Q: What is the target, and where does the binder sit?

A: It is a predicted thioesterase from Actinomycetes. The binder, a nanobody, is modelled against loops near the N-terminus, the end of a helix, and nearby strands and loops. Every effect on binding described here rests on a calculated assessment of a computed structure, not on a measurement.

Q: Here is the target: MSGEIAVVSNERRITVSPEDSASRWGNPGVEVLSTPAILGHVERLCADLLQPQLAPSEMTVGVRVVMNHRAPARIGEVVVIQATAAGDVSQPQFDFAVKSVDGSVLCDGVHQRAVVDADRFRARISG

And the starting nanobody, our first template: QVQLVESGGGLVQPGRSLRLSCAASGYSISYLRGAWYRQAPGKQRELVASISLSGSTDYADSVKGRFTISRDNGKNTVYLQMNSLKPEDTAVYYCNVNNGAYWGQGTQVTVSS

Here is the predicted structure of the unmutated complex.
Amino acid sequence: MSGEIAVVSNERRITVSPEDSASRWGNPGVEVLSTPAILGHVERLCADLLQPQLAPSEMTVGVRVVMNHRAPARIGEVVVIQATAAGDVSQPQFDFAVKSVDGSVLCDGVHQRAVVDADRFRARISG
Amino acid sequence: QVQLVESGGGLVQPGRSLRLSCAASGYSISYLRGAWYRQAPGKQRELVASISLSGSTDYADSVKGRFTISRDNGKNTVYLQMNSLKPEDTAVYYCNVNNGAYWGQGTQVTVSS
């Protein structure tokens, strides 16, 4: 039964912007890609990868992240954000990495999302 | 590259049942939406049933209560159980995964007395 089979994956190239900077998080003068910004980019990549595979009434929300932030990237630097499906589809999970263009790993980790009914979820949080 | 192979079609009498299978190779379908479409002669291809990666299903009104879509991720396969078949169900049935990106060759279902 076992043969090599491709799995869902994607990548996204971004240029680090001032909006991504650690200086936005109480770190004056630290003009590098922040840990929160990495999480934001990873979440968007994973959510965008899943959305076409959901029912129209469904969305995903982030529920878990493990992140190793290993090295900085300066504003203006290009980085590649990669995500590969892993684990049980009942709890969609991704192995992710953020790399410099030369292939150096800047950040890696695991991100899990949950599928929810969008209207039901919005009603729950507004009540 | 993804290959989808439909099977299980045939000629059956009204009121009988068929089960269609769509076996995928080259790519795991476990994180992908699956669907069955059908096309009758002279008509546009129409969605019959779909199943999301979470297992949420949706059906065309004309088949609700009679057809059931399912998947077996361990076998990398999507199924369509078609019960209480009617002559109007006669069509070529096509498997689709990844929301329109990959299609099978189609399998003919003919419901006739």
């Amino acid at each position: 039964m076992s043969g090599e089979i491709a799995v869902v994956s994607n990548e996204r190239r971004i240029t680090v912007s001032p909006e991504d900077s650690a200086s936005r998080w109480g770190n004056p003068g630290v003009e590098v890609l922040s840990t929160p910004a990495i999480l934001g980019h990873v979440e968007r990549l994973c959510a965008d990868l899943l959305q076409p595979q959901l029912a129209p009434s469904e969305m995903t929300v982030g529920v878990r992240v493990v992140m190793n932030h290993r090295a900085p990237a300066r504003i203006g630097e290009v980085v590649v954000i990669q995500a590969t499906a892993a684990g049980d589809v009942s709890q969609p999970q991704f192995d992710f990495a953020v790399k410099s263009v030369d292939g150096s790993v800047l950040c890696d980790g695991v991100h899990q999302r949950a599928v929810v009914d969008a209207d039901r979820f919005r009603a729950r949080i507004s009540g | 590259q993804v290959q989808l192979v439909e099977s299980g079609g045939g000629l059956v009498q009204p009121g009988r049942s068929l089960r269609l299978s769509c076996a995928a190779s080259g790519y795991s379908i476990s994180y992908l939406r699956g669907a069955w479409y059908r096309q009758a002669p002279g008509k546009q291809r129409e969605l019959v049933a779909s199943i999301s990666l979470s297992g949420s299903t949706d059906y065309a009104d004309s088949v609700k209560g009679r057809f059931t879509i399912s998947r077996d991720n361990g076998k990398n396969t999507v199924y369509l159980q078609m019960n209480s078949l009617k002559p109007e169900d006669t069509a070529v049935y096509y498997c689709n995964v990844n929301n329109g990106a990959y299609w099978g060759q189609g399998t003919q279902v003919t419901v006739s007395s």

Numbering is sequential along each chain, not by an antibody scheme, and all substitutions are in the nanobody. What do Y31T and L32Y do in CDR1?

A: Y31 lies against target V8, L50, A85, V89 and P92 and hydrogen-bonds to the backbone of A86 and Q93. L32 touches target V8 and Q53. The mutant scores far below the template and cannot be placed reliably. Losing the tyrosine's network is a likely cause, though L32Y may contribute.

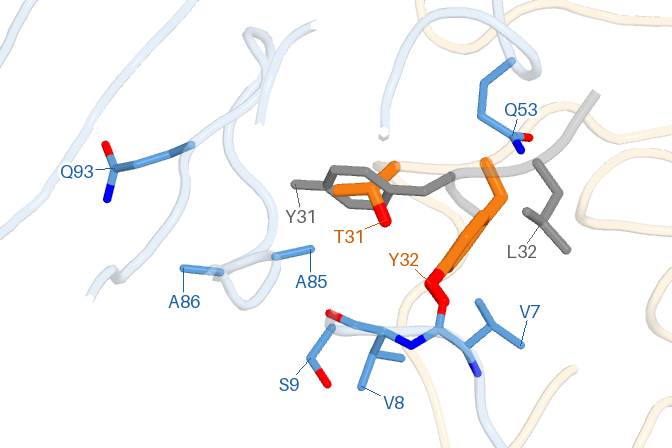
Y31T and L32Y near target V8, Q53 and A86, with old side chains gray, new ones orange and target residues blue. Here and below, any dashes link polar atoms that lie close in one sampled model; the text counts only contacts that most of the models share.

Q: What about G26Q, also in CDR1?

A: G26 only grazes target I5 and A6. This mutant scores above the template and replaces it. The glutamine finds no lasting partner, so the benefit may come from reshaping the loop: binder Y27 and S28 reach target E4, and S30 meets target V89, although Y27 leaves target V7 and V8.

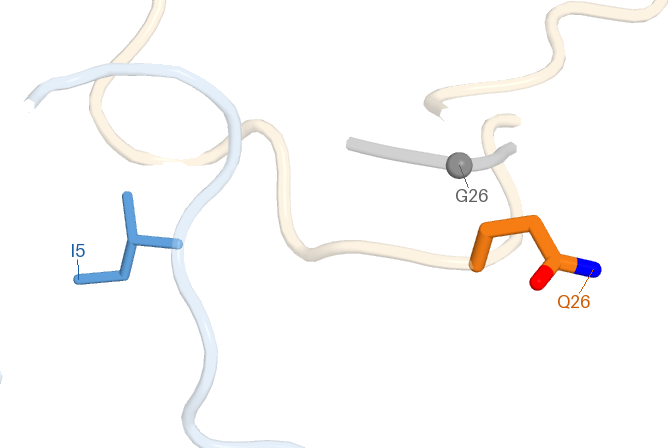
G26Q beside target I5.

Q: And L32F with N98G in CDR3?

A: L32 now rests on target V7 and V8, while N98 touches target V7 and hydrogen-bonds to Q53. The pair scores about level with the template, which stays. F32 reaches target A6, V8 and Q53, but G98 loses the hydrogen bond.

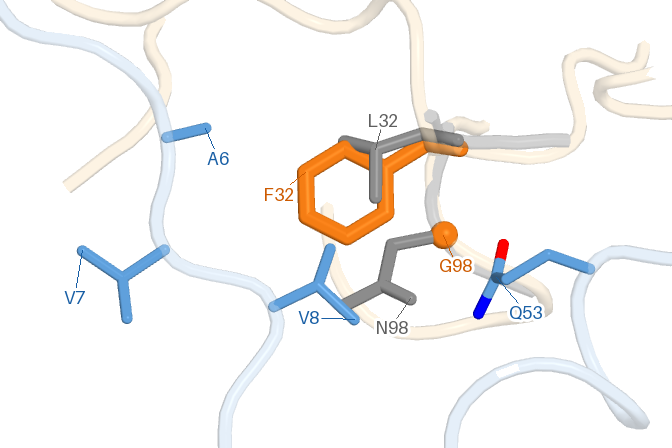
L32F and N98G with target A6, V7, V8 and Q53.

Q: What does L32F do alone?

A: It replaces the same leucine on target V7 and V8, and scores far below the template. F32 touches target A6 and V8, while binder Y31 loses target I5 and binder Y102 loses target V7. Evidently N98G offsets this cost, perhaps by making room for the ring.

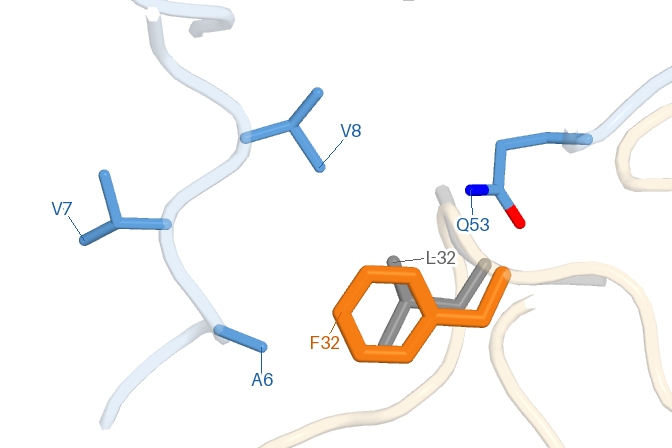
L32F with target A6, V7, V8 and Q53.

Q: How does S56Q fare in CDR2?

A: S56 sits just within reach of target A55 and E58. The score hardly moves, so the template stands. Glutamine lies against both and hydrogen-bonds to target S57, but these added contacts bring no clear benefit.

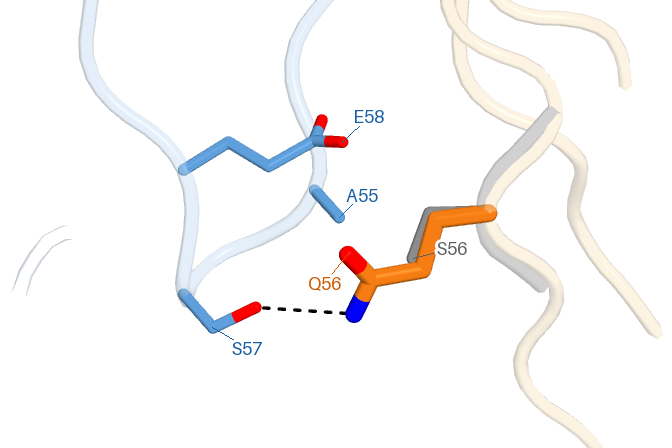
S56Q with target A55, S57 and E58.

Q: What about Y27I with S56K?

A: Y27, in CDR1, rests on target E4 and A6, and S56 skims target A55 and E58. Scoring above the template, this mutant takes its place. I27 keeps A6, and the backbone hydrogen bond to A6 passes from binder S28 to Q26. K56 settles against target A55 and E58, where its positive charge may suit the glutamate. Neither substitution can be credited alone.

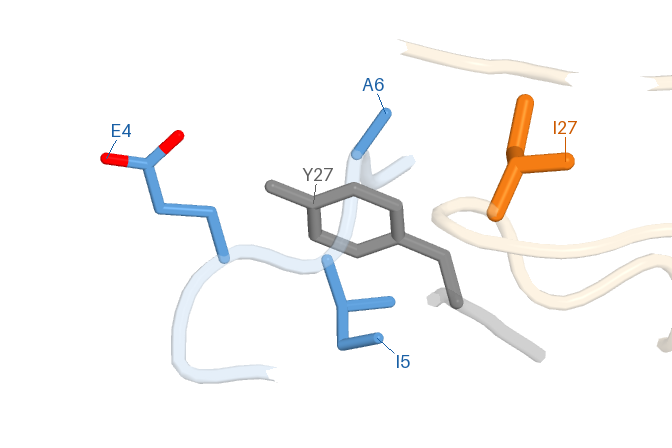
Y27I beside target E4, I5 and A6.

Q: And L53V with D58N, both in CDR2?

A: L53 contacts target Q53, L54 and V89 and shares a backbone hydrogen bond with Q53. D58 brushes target A55 and P56. The result scores far below the template. V53 holds only target Q53, and N58 has no stable contact. Valine is probably too short to reach the hydrophobic residues, though the lost charge could also matter.

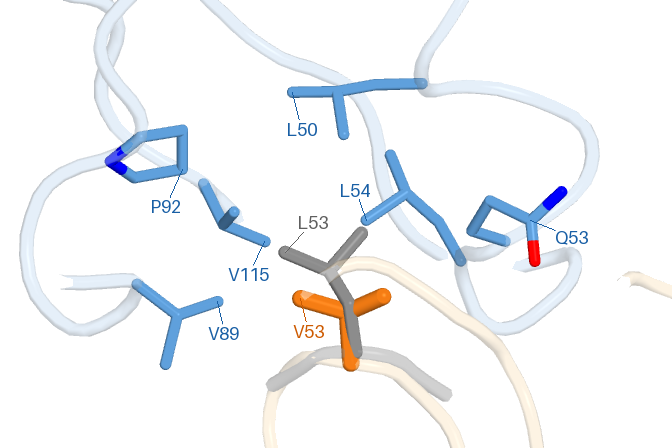
L53V with target Q53, L54 and V89.

Q: What if L32F comes with L53F?

A: In this template L32 hardly reaches target V8 and Q53, while L53 sits on target Q53, L54 and V89. The mutant scores above the template, and both substitutions carry forward. F32 covers target A6, V7 and V8. F53 keeps the leucine's contacts and adds target L50, P92 and V115, apparently filling a hydrophobic pocket. Given its earlier showing, F32 seems to depend on its surroundings.

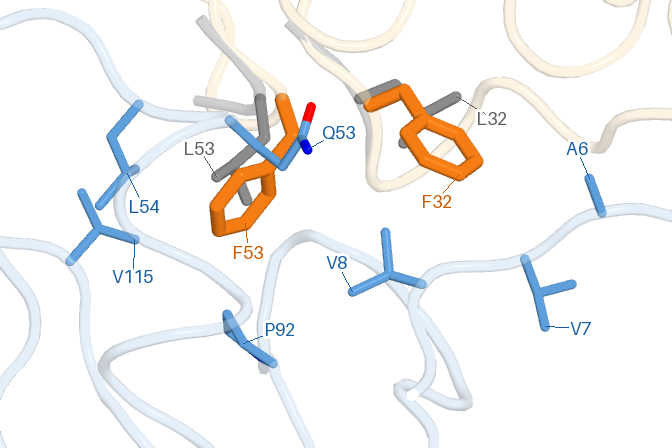
L53F and L32F with target V7, V8, L54, P92 and V115.

Q: How about R33K in CDR1 with S54V in CDR2?

A: R33 leans on target Q53 and hydrogen-bonds to it through its own backbone. S54 hydrogen-bonds to target E58 and touches V115. The pair scores about the same as the template and is not kept. K33 adds a bond to the backbone of target L54, while V54 loses the one to E58, so gain and loss may cancel.

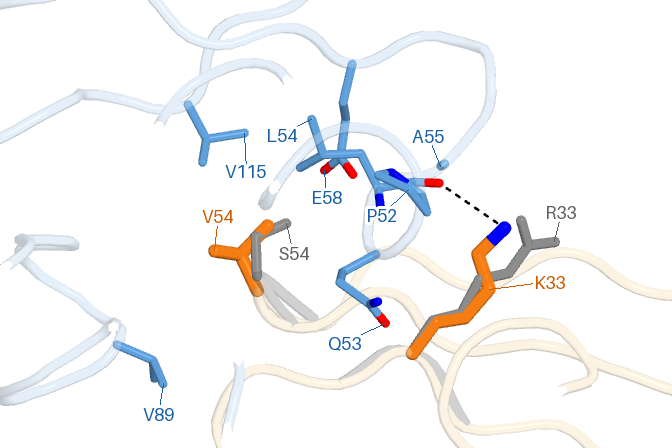
R33K and S54V with target Q53, L54, E58 and V115.

Q: What happens with S30W and Y31M in CDR1?

A: S30 grazes target V89. Y31 nestles among target V8, A85, A86, V89 and P92, hydrogen-bonding to the backbone of A86, G87 and D88. This mutant scores far below the template. W30 spreads over target G87, D88, V89 and Q91, but M31 keeps only A85. The added surface apparently cannot replace the tyrosine's ring and hydroxyl.

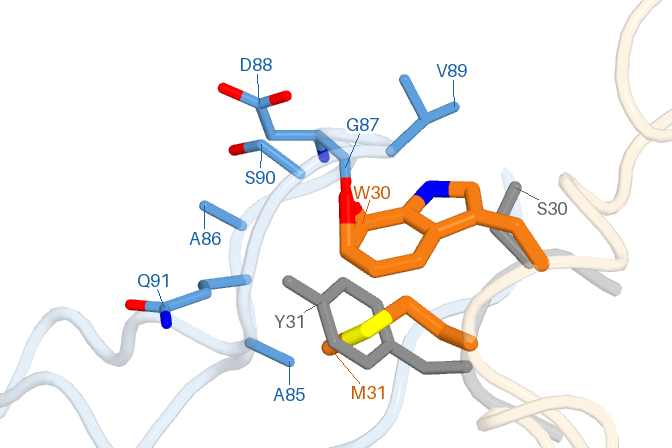
Y31M and S30W along target A85 to Q91.

Q: And Q26S with F53P?

A: Q26 pairs its backbone with that of target A6. F53 occupies the hydrophobic pocket and bonds to the backbone of target Q53. The score falls far below the template's, and no dependable pose emerges. Proline lacks both the aromatic ring and a backbone NH, making it the likelier culprit.

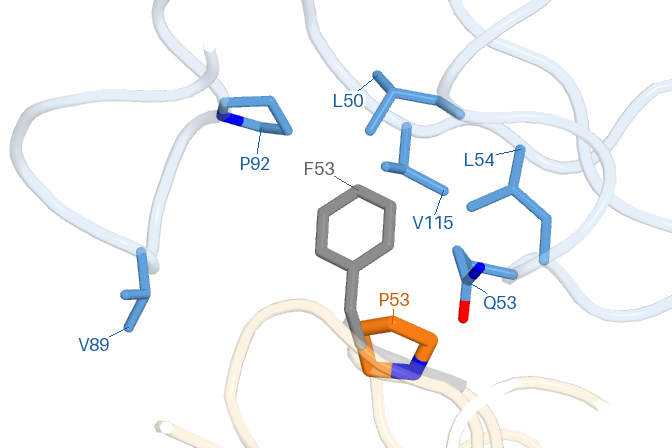
F53P with target L50, Q53, L54, V89, P92 and V115.

Q: What about Q26E with S30R?

A: Q26 has that backbone bond to target A6, and S30 scarcely meets target V89. Together the substitutions score below the template. E26 keeps the bond, while R30 touches V89 and bonds to the backbone of target G87, so the contacts do not explain the drop.

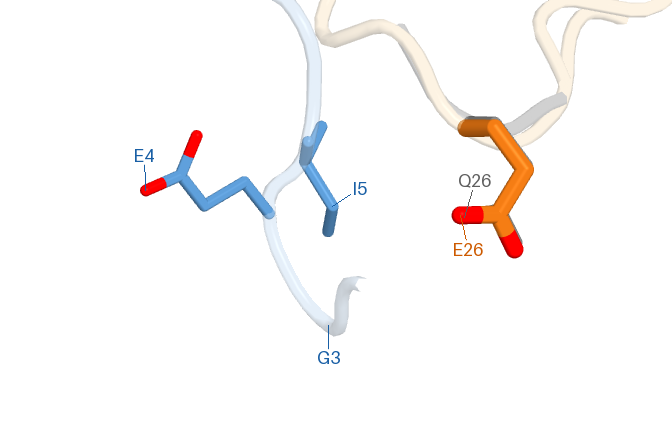
Q26E near target G3, E4 and I5.

Q: How does I27F do?

A: I27 rests on target A6. Phenylalanine here scores below the template. It still touches A6, but binder Q26 and S28 lose their backbone bonds to that residue, and F53 loses target V89. The bulkier ring may push the loop out of register.

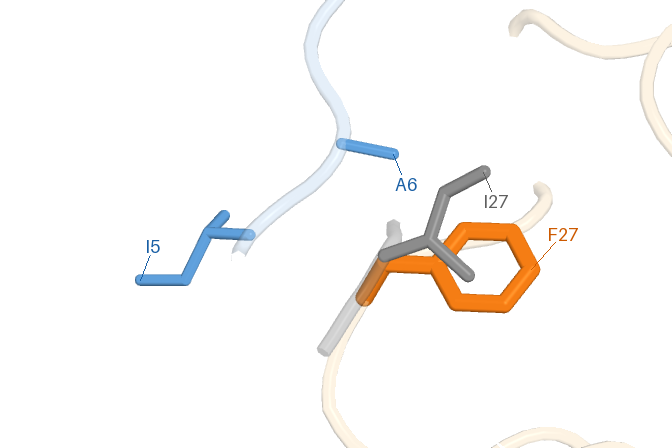
I27F beside target I5 and A6.

Q: What do Y31N and S52L do together?

A: Y31 grips target V8 and the stretch from A85 to P92. S52, in CDR2, touches target L54 and hydrogen-bonds to E58. The mutant scores far below the template, with no trustworthy placement. Asparagine probably cannot fill the tyrosine's space, and leucine cannot make the serine's bond.

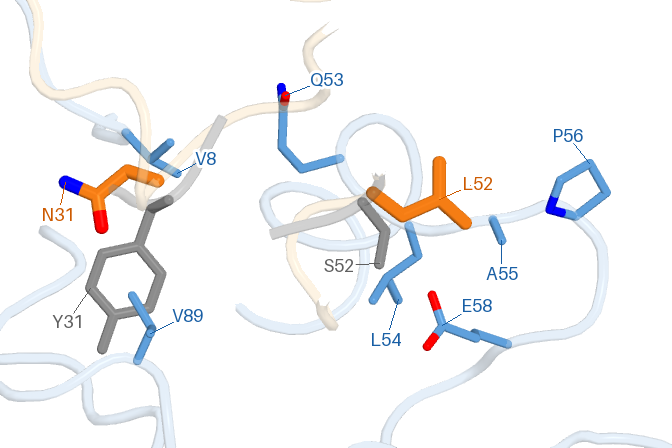
Y31N and S52L, laid onto the template's pose, near target V8, L54, E58 and V89.

Q: And D58E?

A: D58 lightly brushes target A55 and P56. The mutant scores roughly even with the template, which is retained. The longer side chain lies against P56, probably too peripheral a contact to matter.

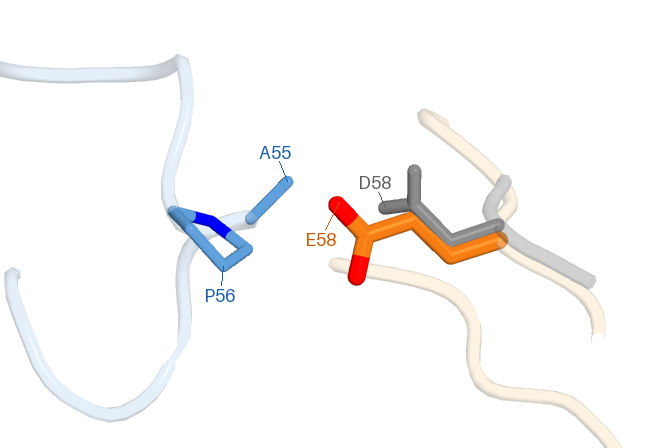
D58E beside target A55 and P56.

Q: What about R33K with N98G?

A: Both R33 and N98 hydrogen-bond to target Q53, and R33 also leans on it. This mutant scores above the template and succeeds it. K33 keeps target Q53 and adds a bond to the backbone of L54. G98 gives up its hydrogen bond, while binder N99 comes to rest on target P52. Glycine may again ease the fit of F32, but neither substitution is tested alone.

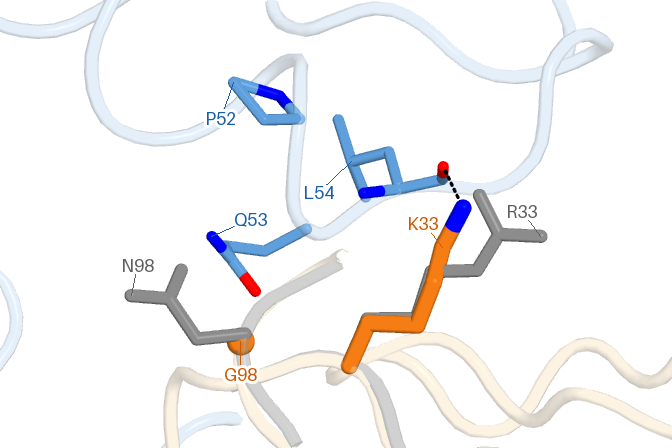
R33K and N98G with target P52, Q53 and L54.

Q: Which design is best overall?

A: The one carrying G26Q, Y27I, L32F, R33K, L53F, S56K and N98G. It scores far above the start, with a confidently predicted interface. Its sequence is: QVQLVESGGGLVQPGRSLRLSCAASQISISYFKGAWYRQAPGKQRELVASISFSGKTDYADSVKGRFTISRDNGKNTVYLQMNSLKPEDTAVYYCNVGNGAYWGQGTQVTVSS

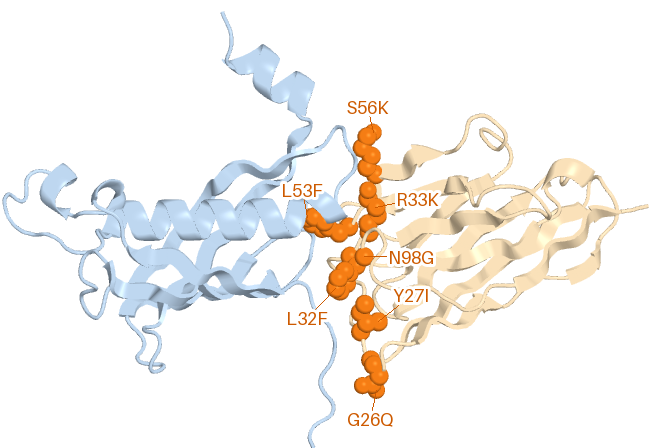
The final complex, with the target pale blue, the binder pale orange and side chains that differ from the start as orange spheres.

Q: So what does this target want from a binder?

A: The predictions favor two aromatic anchors: tyrosine at 31, bonding to the target backbone from A86 to D88, and phenylalanine at 53, among target L50, L54, V89, P92 and V115. They favor isoleucine over phenylalanine at 27, with backbone bonds from 26 and 28 to target A6. Serines at 52 and 54 and lysine at 56 suit target E58, and lysine at 33 reaches the backbone of target L54. Phenylalanine at 32 fares well only alongside other changes, such as glycine at 98. The predictions argue against shrinking either anchor or putting proline at 53, and suggest little gain from extra contacts at 30 or 58.